# Mutations at the interface of an antibody Fv with ammodytoxin C

Target, basic phospholipase A2 ammodytoxin C from Vipera ammodytes ammodytes: SLLEFGMMILGETGKNPLTSYSFYGCYCGVGGKGTPKDATDRCCFVHDCCYGNLPDCSPKTDRYKYHRENGAIVCGKGTSCENRICECDRAAAICFRKNLKTYNYIYRNYPDILCKEESEKC

Starting Fv: VH: QVQLVQSGAEVKKPGASVKVSCKASGYTFIDYGMNWMRQAPGQGLEWMGWIMPPYGVAKYADKFQGRVTFTLDTSISTAYMELSRLRSDDTAVYYCARSLGKRSPFDYWGQGTLVTVSS VL: DVVMTQSPLSLPVTLGQPASISCRSSQSLLYWFGMILLHWYLQKPGQSPQLLIYKASNRFSGVPDRFSGSGSGTDFTLKISRVEAEDVGVYYCMQSYKYPYTFGQGTKLEIK

Co-folded model of the target and the binder:
């Protein structure tokens, strides 16, 4: 669920997910269109695509279990949907960590109206 | 202490325009979005849109697109809402309200500005 | 547009008794990281609205602890544990999930 995703991001990046990633760029948050603003925003674009591959799942609300082994995220055993949702979230959290060096504060609350280019295809 | 002080009441004829000001104090003006709402007599609240000072970018509710313009004067910490081609059903109290960013609650509101449109 | 439906529209209550106001949205207001984009305002007679509860359950600064908010998904409740005379006014729920932001019709709380 989005709760596990937020906790996963906090553990990976040290940033508060509500303030740092809820409204970042054109793709971080619910929905999205346009060209991703940077590498962090592209993490969100890929994550949106990952959820798009799960049309019969409920990623926002379906809870999954995970733990850490030597800092690495390990998705636990659950339903097929739960396992696949967890892997989508894991990939995004790792992607955010990888791109912390280029995280740009000015994109935290990027106005939706400025995301006007044609959306990229997954 | 956060304060939003709006301009005084206005009486307008149909077809005219009105410009309401909202002067902010007690906080860093460019760190927050400004929202505009209206409330017709005896009725509920209606969101008209927002403007974000750092970007100078406004979002308008579709109902008002083409008739409303939001502007800023950051040198005096003031937001403006201008509504054109006024109709009698535009009679309402107009409010400004601050929000931290997009999709945020409105934590402080101006006192309201009554705009009366009558022939 | 997201439709916000409040009930009751009129709420007469005896001083010191609890009050409960319901708000229902036409779609889920659940955002990233469990954030719920539902807020409550009070408009006292002759005044502008004031924020009471944000993100479904968080009391705004200075709001007494007799006010509480709850709910998730599409069904939300504002509760006042013991109504006081100063609580009189019209209560509005608002969603900030999707443009345009929309308010419920309002619930007028009165002392009977």
């Amino acid at each position: 669920s989005l709760l596990e995703f937020g906790m996963m991001i906090l553990g990976e990046t040290g940033k508060n997910p509500l303030t740092s990633y809820s409204f970042y760029g054109c793709y971080c948050g619910v929905g999205g269109k346009g060209t991703p603003k940077d590498a962090t925003d592209r993490c969100c674009f890929v994550h949106d695509c990952c959820y798009g591959n799960l049309p019969d799942c409920s990623p926002k609300t379906d809870r999954y279990k995970y733990h850490r082994e030597n800092g690495a995220i390990v998705c636990g055993k659950g339903t097929s949907c739960e396992n696949r949702i967890c892997e989508c979230d894991r990939a995004a959290a790792i992607c955010f960590r990888k791109n912390l060096k280029t995280y740009n504060y000015i994109y935290r609350n990027y106005p939706d109206i400025l995301c006007k280019e044609e959306s990229e295809k997954c | 202490q956060v304060q939003l002080v709006q301009s005084g009441a206005e009486v307008k004829k149909p077809g005219a325009s009105v410009k309401v000001s909202c002067k902010a104090s007690g906080y860093t003006f460019i760190d927050y979005g400004m929202n505009w709402m209206r409330q017709a007599p005896g009725q509920g609240l209606e969101w008209m849109g927002w403007i974000m000072p750092p970007y100078g970018v406004a979002k308008y509710a579709d109902k008002f697109q083409g008739r409303v313009t939001f502007t800023l004067d950051t040198s005096i910490s003031t937001a403006y809402m201008e509504l054109s081609r006024l109709r009698s059903d535009d009679t309402a109290v107009y409010y400004c309200a601050r929000s931290l960013g997009k999709r945020s609650p409105f934590d402080y509101w101006g006192q309201g500005t009554l705009v009366t449109v009558s022939s | 547009d997201v439709v916000m439906t409040q009930s009751p529209l009129s709420l007469p209550v005896t001083l010191g008794q609890p009050a409960s106001i319901s708000c229902r949205s036409s779609q889920s207001l659940l955002y990233w990281f469990g954030m719920i984009l539902l807020h409550w305002y009070l408009q006292k007679p002759g005044q502008s609205p004031q924020l009471l509860i944000y993100k479904a359950s968080n009391r705004f600064s200075g709001v007494p602890d007799r006010f509480s908010g709850s709910g998730s998904g599409t069904d939300f409740t504002l509760k006042i544990s013991r109504v006081e005379a100063e609580d009189v006014g019209v209560y509005y729920c608002m969603q900030s999930y999707k443009y345009p932001y929309t308010f419920g019709q309002g619930t007028k709380l009165e002392i009977k």

Binder residues carry H: (heavy chain) or L: (light chain) and are numbered sequentially along each chain; unprefixed residues belong to the target. All structures are modelled, and all outcomes are predictions rather than measurements.

Initially, CDR-L1 meets a largely hydrophobic region lined by Leu2, Phe5, Ile9, Leu18 and Tyr21, along with the loop bearing Gly29 and Val30. CDR-H2 and CDR-H3 cover the stretch from Ile106 to Leu114, and both chains touch Phe23.

## 1. H:P54K, H:G101N and L:W32Q

Predicted binding by the H:P54K, H:G101N and L:W32Q variant surpasses that of the starting Fv. In CDR-H3, H:Asn101 hydrogen-bonds to Asn109, which glycine only grazed. L:Gln32 gives up tryptophan's broad packing and backbone bond, touching just Gly29, while H:54 has no stable contact before or after. The new bond may help, but no mutation is isolated. All three enter the working design.

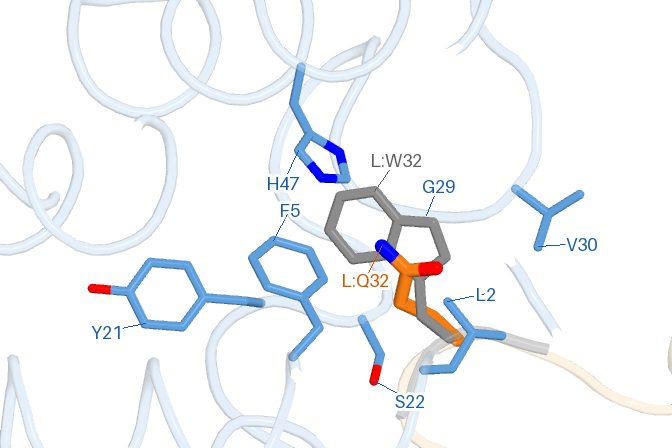
L:W32Q, with the old side chain gray, the new one orange and target residues, including Leu2, Phe5 and Gly29, blue. Only one of the repeated predictions is pictured each time, with dashes for its possible hydrogen bonds; the description keeps to bonds found in a majority of the models.

## 2. H:Y55I, L:F33M and L:Y97V

With H:Y55I, L:F33M and L:Y97V, the modelled hold on the target is far weaker. Previously, H:Tyr55 bonded to the Ile106 backbone, L:Phe33 lay against Phe5, Ile9 and Tyr21, and L:Tyr97 bonded to Lys60. The variant cannot be placed reliably, so its contacts are unknown.

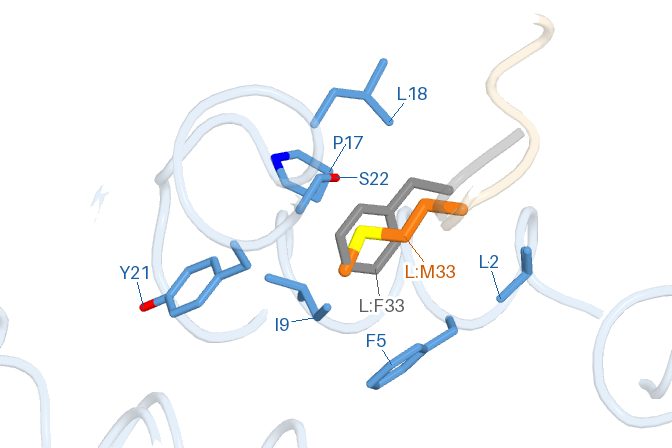
L:F33M with Phe5, Ile9, Leu18 and Tyr21.

## 3. H:M52Y, L:Y31I and L:Y99R

Carrying H:M52Y, L:Y31I and L:Y99R, the binder is expected to attach far less firmly. H:Met52 rested on Pro111, L:Tyr31 bonded to the Ser22 and Val30 backbones, and L:Tyr99 bonded to Asp112. Again, no dependable complex emerges to show which replacement matters.

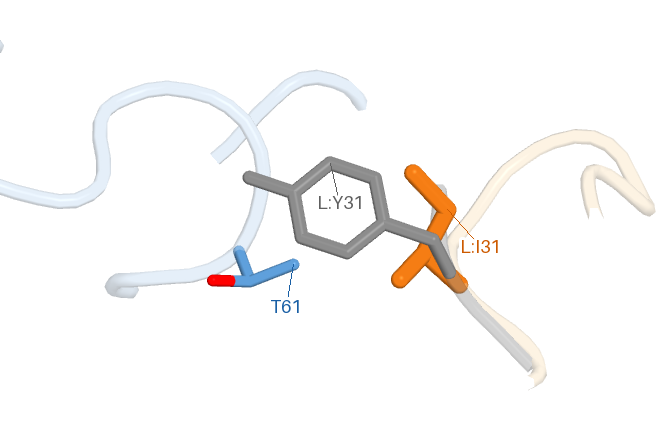
L:Y31I with Thr61, the old binder superimposed on the new pose.

## 4. H:W50Y and L:M35W

The model suggests that H:W50Y and L:M35W leave affinity far lower. H:Tyr50 loses tryptophan's contact with Ile113, and L:Trp35 keeps Leu18 but loses Phe23. Neighboring CDR-L1 packing also recedes, despite new polar contacts from the heavy chain. A rigid indole may fit here less well than flexible methionine, although either mutation could be responsible.

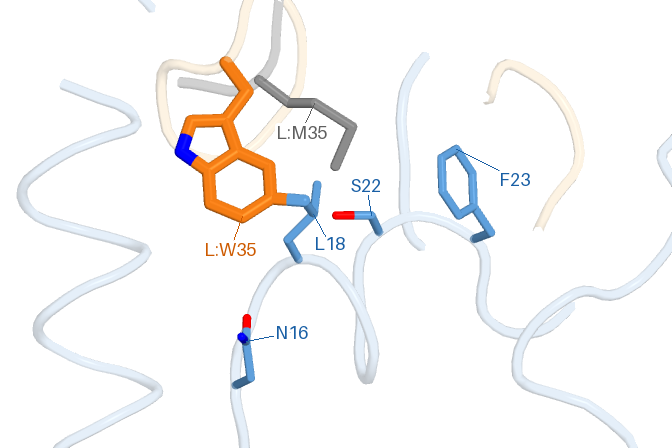
L:M35W with Leu18, Ser22 and Phe23.

## 5. L:L30V

Computed binding by the L:L30V variant resembles that of the working design. Leucine only brushes Lys60 and Thr61, and the shorter valine has no stable partner, suggesting a peripheral position. Leucine stays.

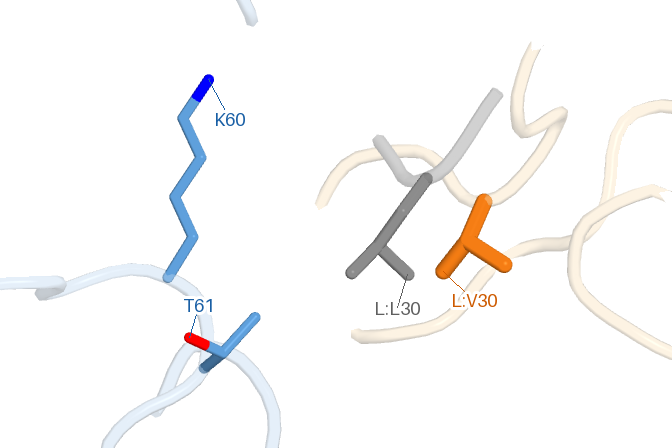
L:L30V with Lys60 and Thr61.

## 6. H:K102E

In the H:K102E variant, the predicted hold is essentially unchanged. Lysine touched Phe23 and bonded to the Tyr110 backbone; glutamate instead meets Pro111 and bonds to the Asp112 backbone. These contacts may offset the cost of bringing two carboxylates together. Lysine is retained.

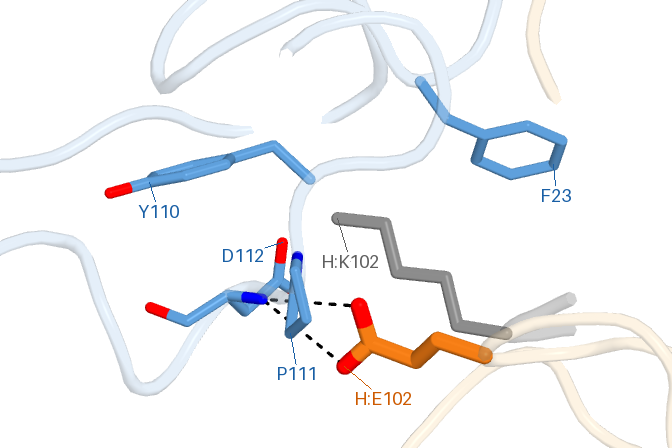
H:K102E with Phe23, Tyr110, Pro111 and Asp112.

## 7. L:G34D and L:Y97I

With L:G34D and L:Y97I, the binder is predicted to attach much less firmly. L:Asp34 rests against Leu3, which glycine scarcely reached, and L:Ile97 in CDR-L3 loses tyrosine's hydrogen bond to Lys60. Both the charge beside a hydrophobic residue and the missing hydroxyl are plausible costs.

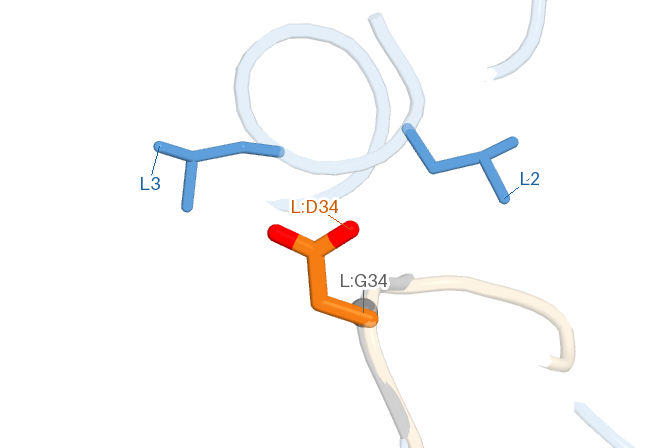
L:G34D with Leu2 and Leu3.

## 8. L:Y31F

The model suggests that L:Y31F lowers affinity. Phenylalanine preserves the packing against Ser22, Phe23, Gly29 and Val30 but loses the bonds to the Ser22 and Val30 backbones. Since only the hydroxyl is removed, polar contact with this loop appears useful.

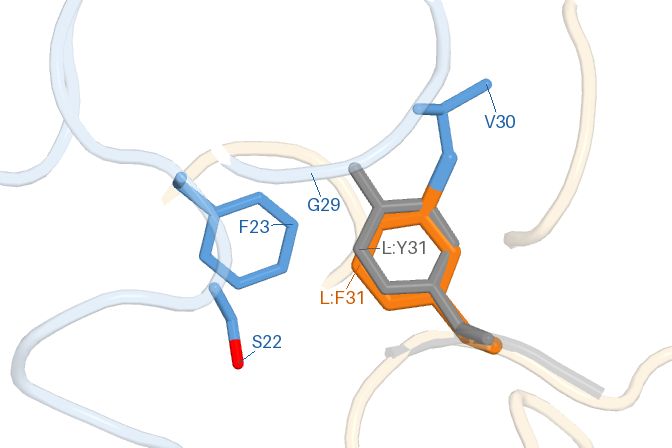
L:Y31F with Ser22, Phe23, Gly29 and Val30.

## 9. L:Q32R

Predicted binding by the L:Q32R variant falls far behind that of the working design. Where glutamine touched only Gly29, arginine adds Cys28 and a salt bridge to Asp48. These gains do not explain the loss; stripping water from a bulky charged group may cost more than the bridge returns.

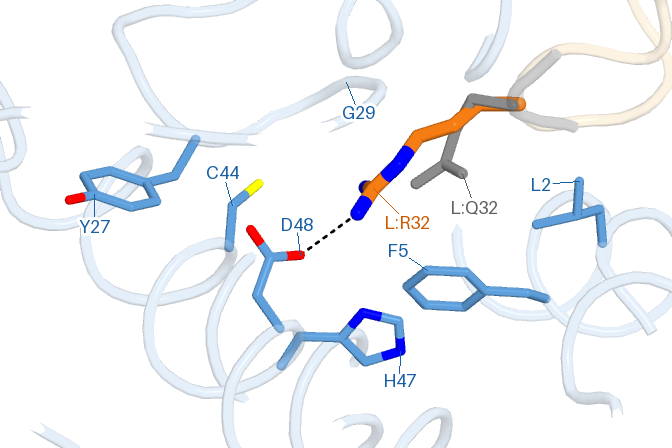
L:Q32R with Phe5, Gly29, His47 and Asp48.

## 10. H:K102F, L:Y31V and L:F33M

In the H:K102F, L:Y31V and L:F33M variant, the computed hold is about the same. L:Val31 keeps only Gly29 and Val30, and L:Met33 retains Phe5 and Tyr21 while trading other partners for Ser22 and Phe96. H:Phe102 loses lysine's backbone bond but spreads across Phe23, Tyr110, Pro111 and Asp112, possibly compensating. None is kept.

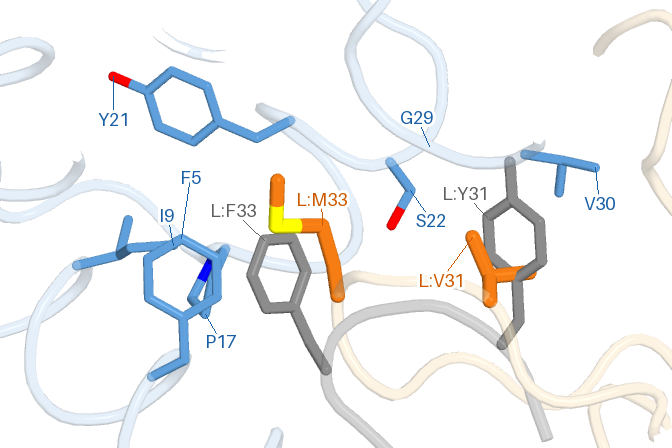
L:F33M and L:Y31V with Phe5, Tyr21, Gly29 and Val30.

## 11. H:K102V and L:Y31A

Carrying H:K102V and L:Y31A, the binder is expected to attach less firmly. L:Ala31 hardly reaches the target, H:Val102 touches only Pro111, and both positions lose their backbone bonds. These smaller side chains may supply too little packing to compensate.

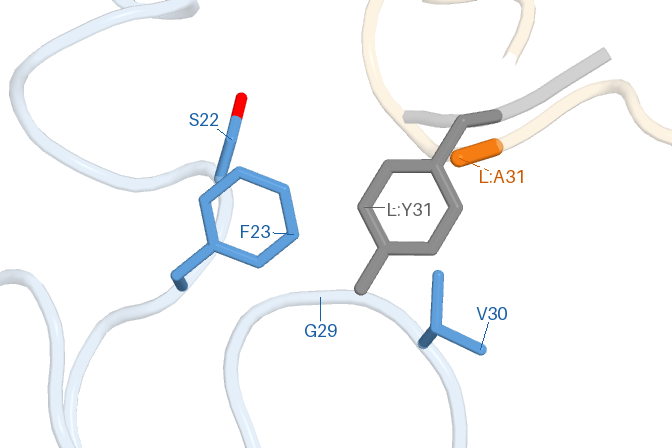
L:Y31A with Ser22, Phe23, Gly29 and Val30.

## 12. H:R103I

The model suggests that H:R103I leaves affinity lower than before. Isoleucine keeps the Phe23 contact but cannot form arginine's salt bridge to Asp112. H:Lys102 takes over that bridge while releasing Phe23 and Tyr110, so arginine probably helps both directly and by freeing its neighbor.

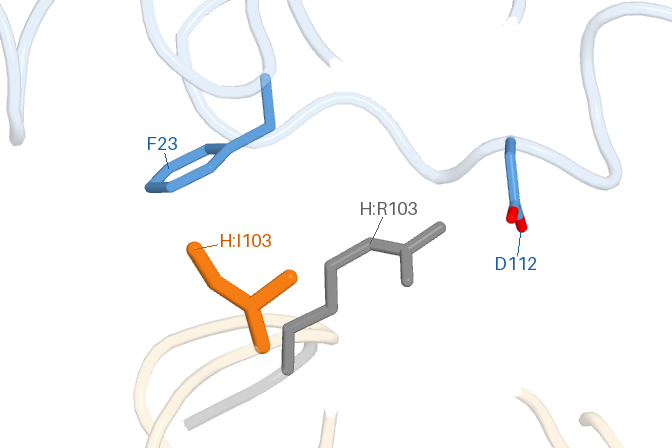
H:R103I with Phe23 and Asp112.

## 13. L:Q32E

Modelled binding by the L:Q32E variant trails that of the working design. Glutamate retains Gly29 and adds Ser22, while L:Met35 loses Phe23. Together with round 9, this suggests that the site prefers a neutral amide to either charge.

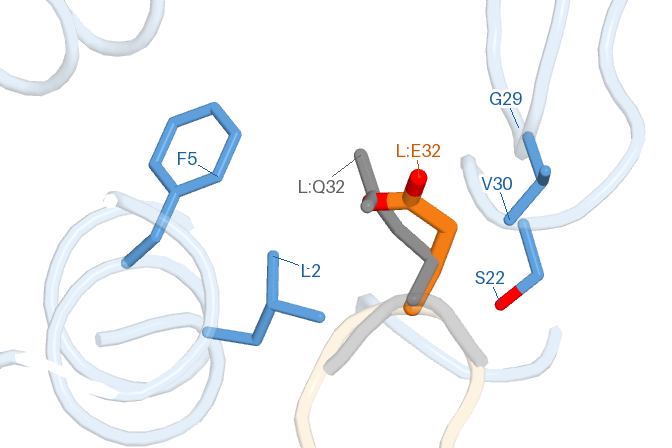
L:Q32E with Phe5, Ser22 and Gly29.

## 14. H:G33V and H:P105Y

With H:G33V and H:P105Y, the predicted hold is stronger. H:Val33 in CDR-H1 just reaches Asn109, where glycine had no stable contact, and H:105 in CDR-H3 has no steady partner before or after. The contacts do not explain the gain, which might reflect loop support. Both mutations join the working design.

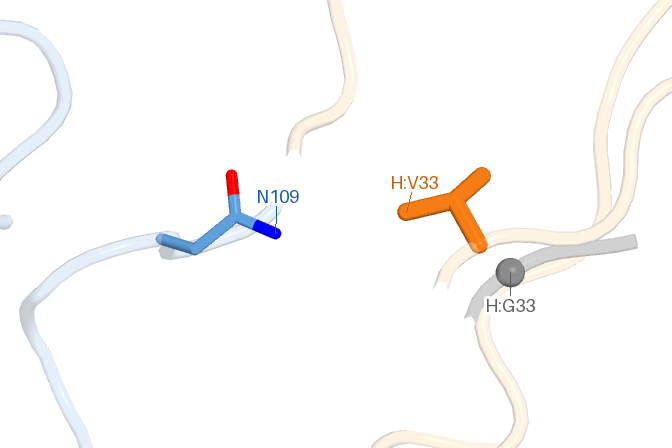
H:G33V with Asn109.

## 15. L:Y31W

Carrying L:Y31W, the binder is expected to attach slightly more firmly. Tryptophan still covers Phe23, Gly29 and Val30, and bonds to the backbone of Ser22 instead of Val30. Nearby, L:Leu30 gains Leu2. Like tyrosine, tryptophan pairs an aromatic face with a hydrogen-bond donor, which may suit this loop. It is carried forward.

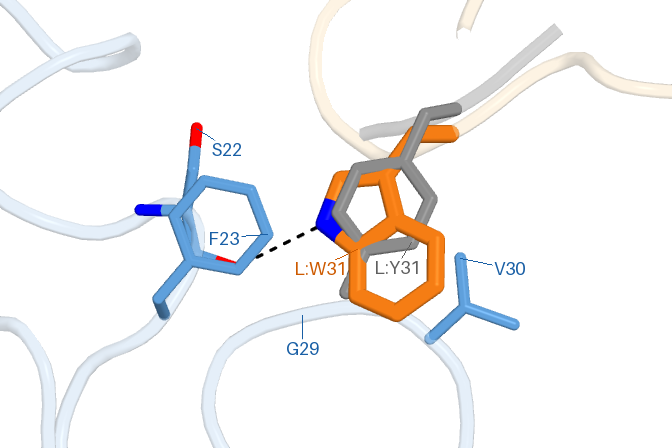
L:Y31W with Ser22, Phe23, Gly29 and Val30.

## 16. H:S99G, H:L100K and L:W31Y

The model suggests that H:S99G, H:L100K and L:W31Y leave affinity about where it was. The restored tyrosine bonds to the Ser22 and Val30 backbones. In both designs, H:99 lacks a stable contact and H:100 only skims Asn109, consistent with little net effect. The working design stands.

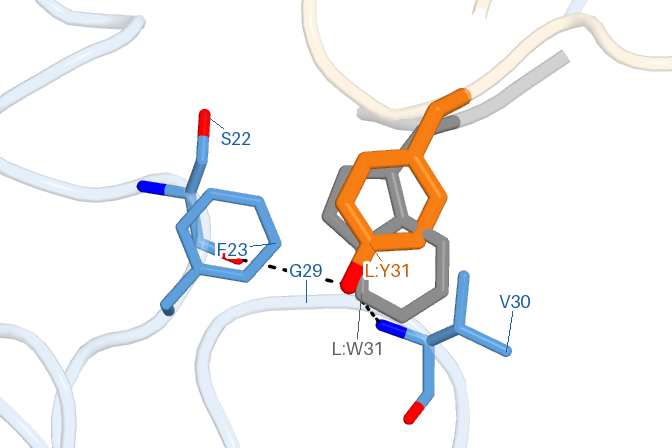
L:W31Y with Ser22, Phe23, Gly29 and Val30.

## 17. H:Y55W and L:W31T

Predicted binding by the H:Y55W and L:W31T variant resembles that of the working design. H:Trp55 loses the Ile106 backbone bond and trades Asn109 for Tyr107, while L:Thr31 touches only Val30. New CDR-H3 polar contacts with Phe23, Asn109 and Asp112 may balance the losses. Neither mutation is kept.

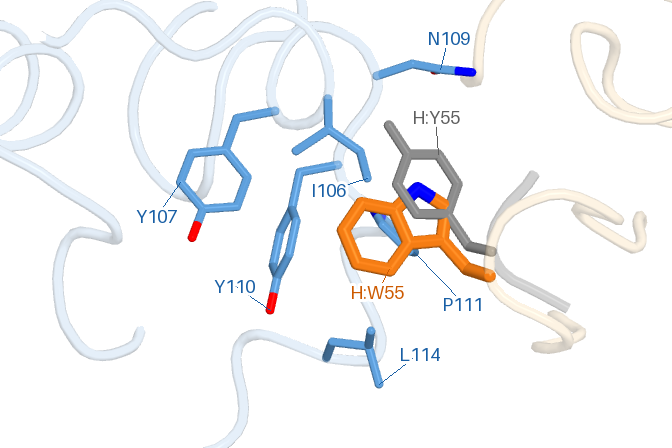
H:Y55W with Ile106, Tyr107, Tyr110 and Pro111.

## The final design and the target's preferences

The best design overall comes from round 15: VH: QVQLVQSGAEVKKPGASVKVSCKASGYTFIDYVMNWMRQAPGQGLEWMGWIMPKYGVAKYADKFQGRVTFTLDTSISTAYMELSRLRSDDTAVYYCARSLNKRSYFDYWGQGTLVTVSS VL: DVVMTQSPLSLPVTLGQPASISCRSSQSLLWQFGMILLHWYLQKPGQSPQLLIYKASNRFSGVPDRFSGSGSGTDFTLKISRVEAEDVGVYYCMQSYKYPYTFGQGTKLEIK

It carries H:G33V, H:P54K, H:G101N, H:P105Y, L:Y31W and L:W32Q. Its interface is modelled with confidence, and its predicted binding is far better than that of the starting Fv.

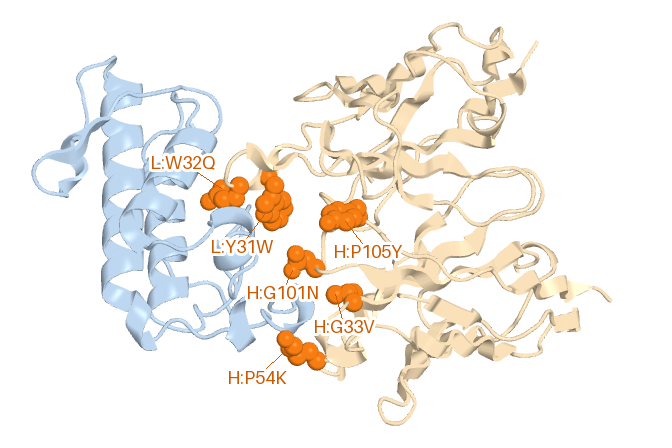
The final complex, with the target pale blue, the binder pale orange and side chains that differ from the start as orange spheres.

In CDR-L1, the predictions favor an aromatic hydrogen-bond donor at L:31, with tryptophan slightly ahead of tyrosine, although valine and threonine are tolerated alongside other mutations. They favor neutral glutamine at L:32. Hydrophobic L:Phe33 and L:Met35 cover the surface from Phe5 to Phe23, though neither is tested alone.

In the heavy chain, they favor H:Arg103, which joins Phe23 packing to an Asp112 salt bridge, while H:102 tolerates varied chemistry. H:Met52, an aromatic H:55 and H:Val57 surround Pro111, and H:Asn101 meets Asn109. H:Val33 and H:Tyr105 are favored as a pair despite little direct contact.

The predictions argue against arginine or glutamate at L:32, phenylalanine at L:31 and isoleucine at H:103. Aspartate at L:34, tryptophan at L:35 and replacement of H:Trp50, H:Met52, L:Tyr97 or L:Tyr99 also warrant caution, although that evidence comes only from combined mutations.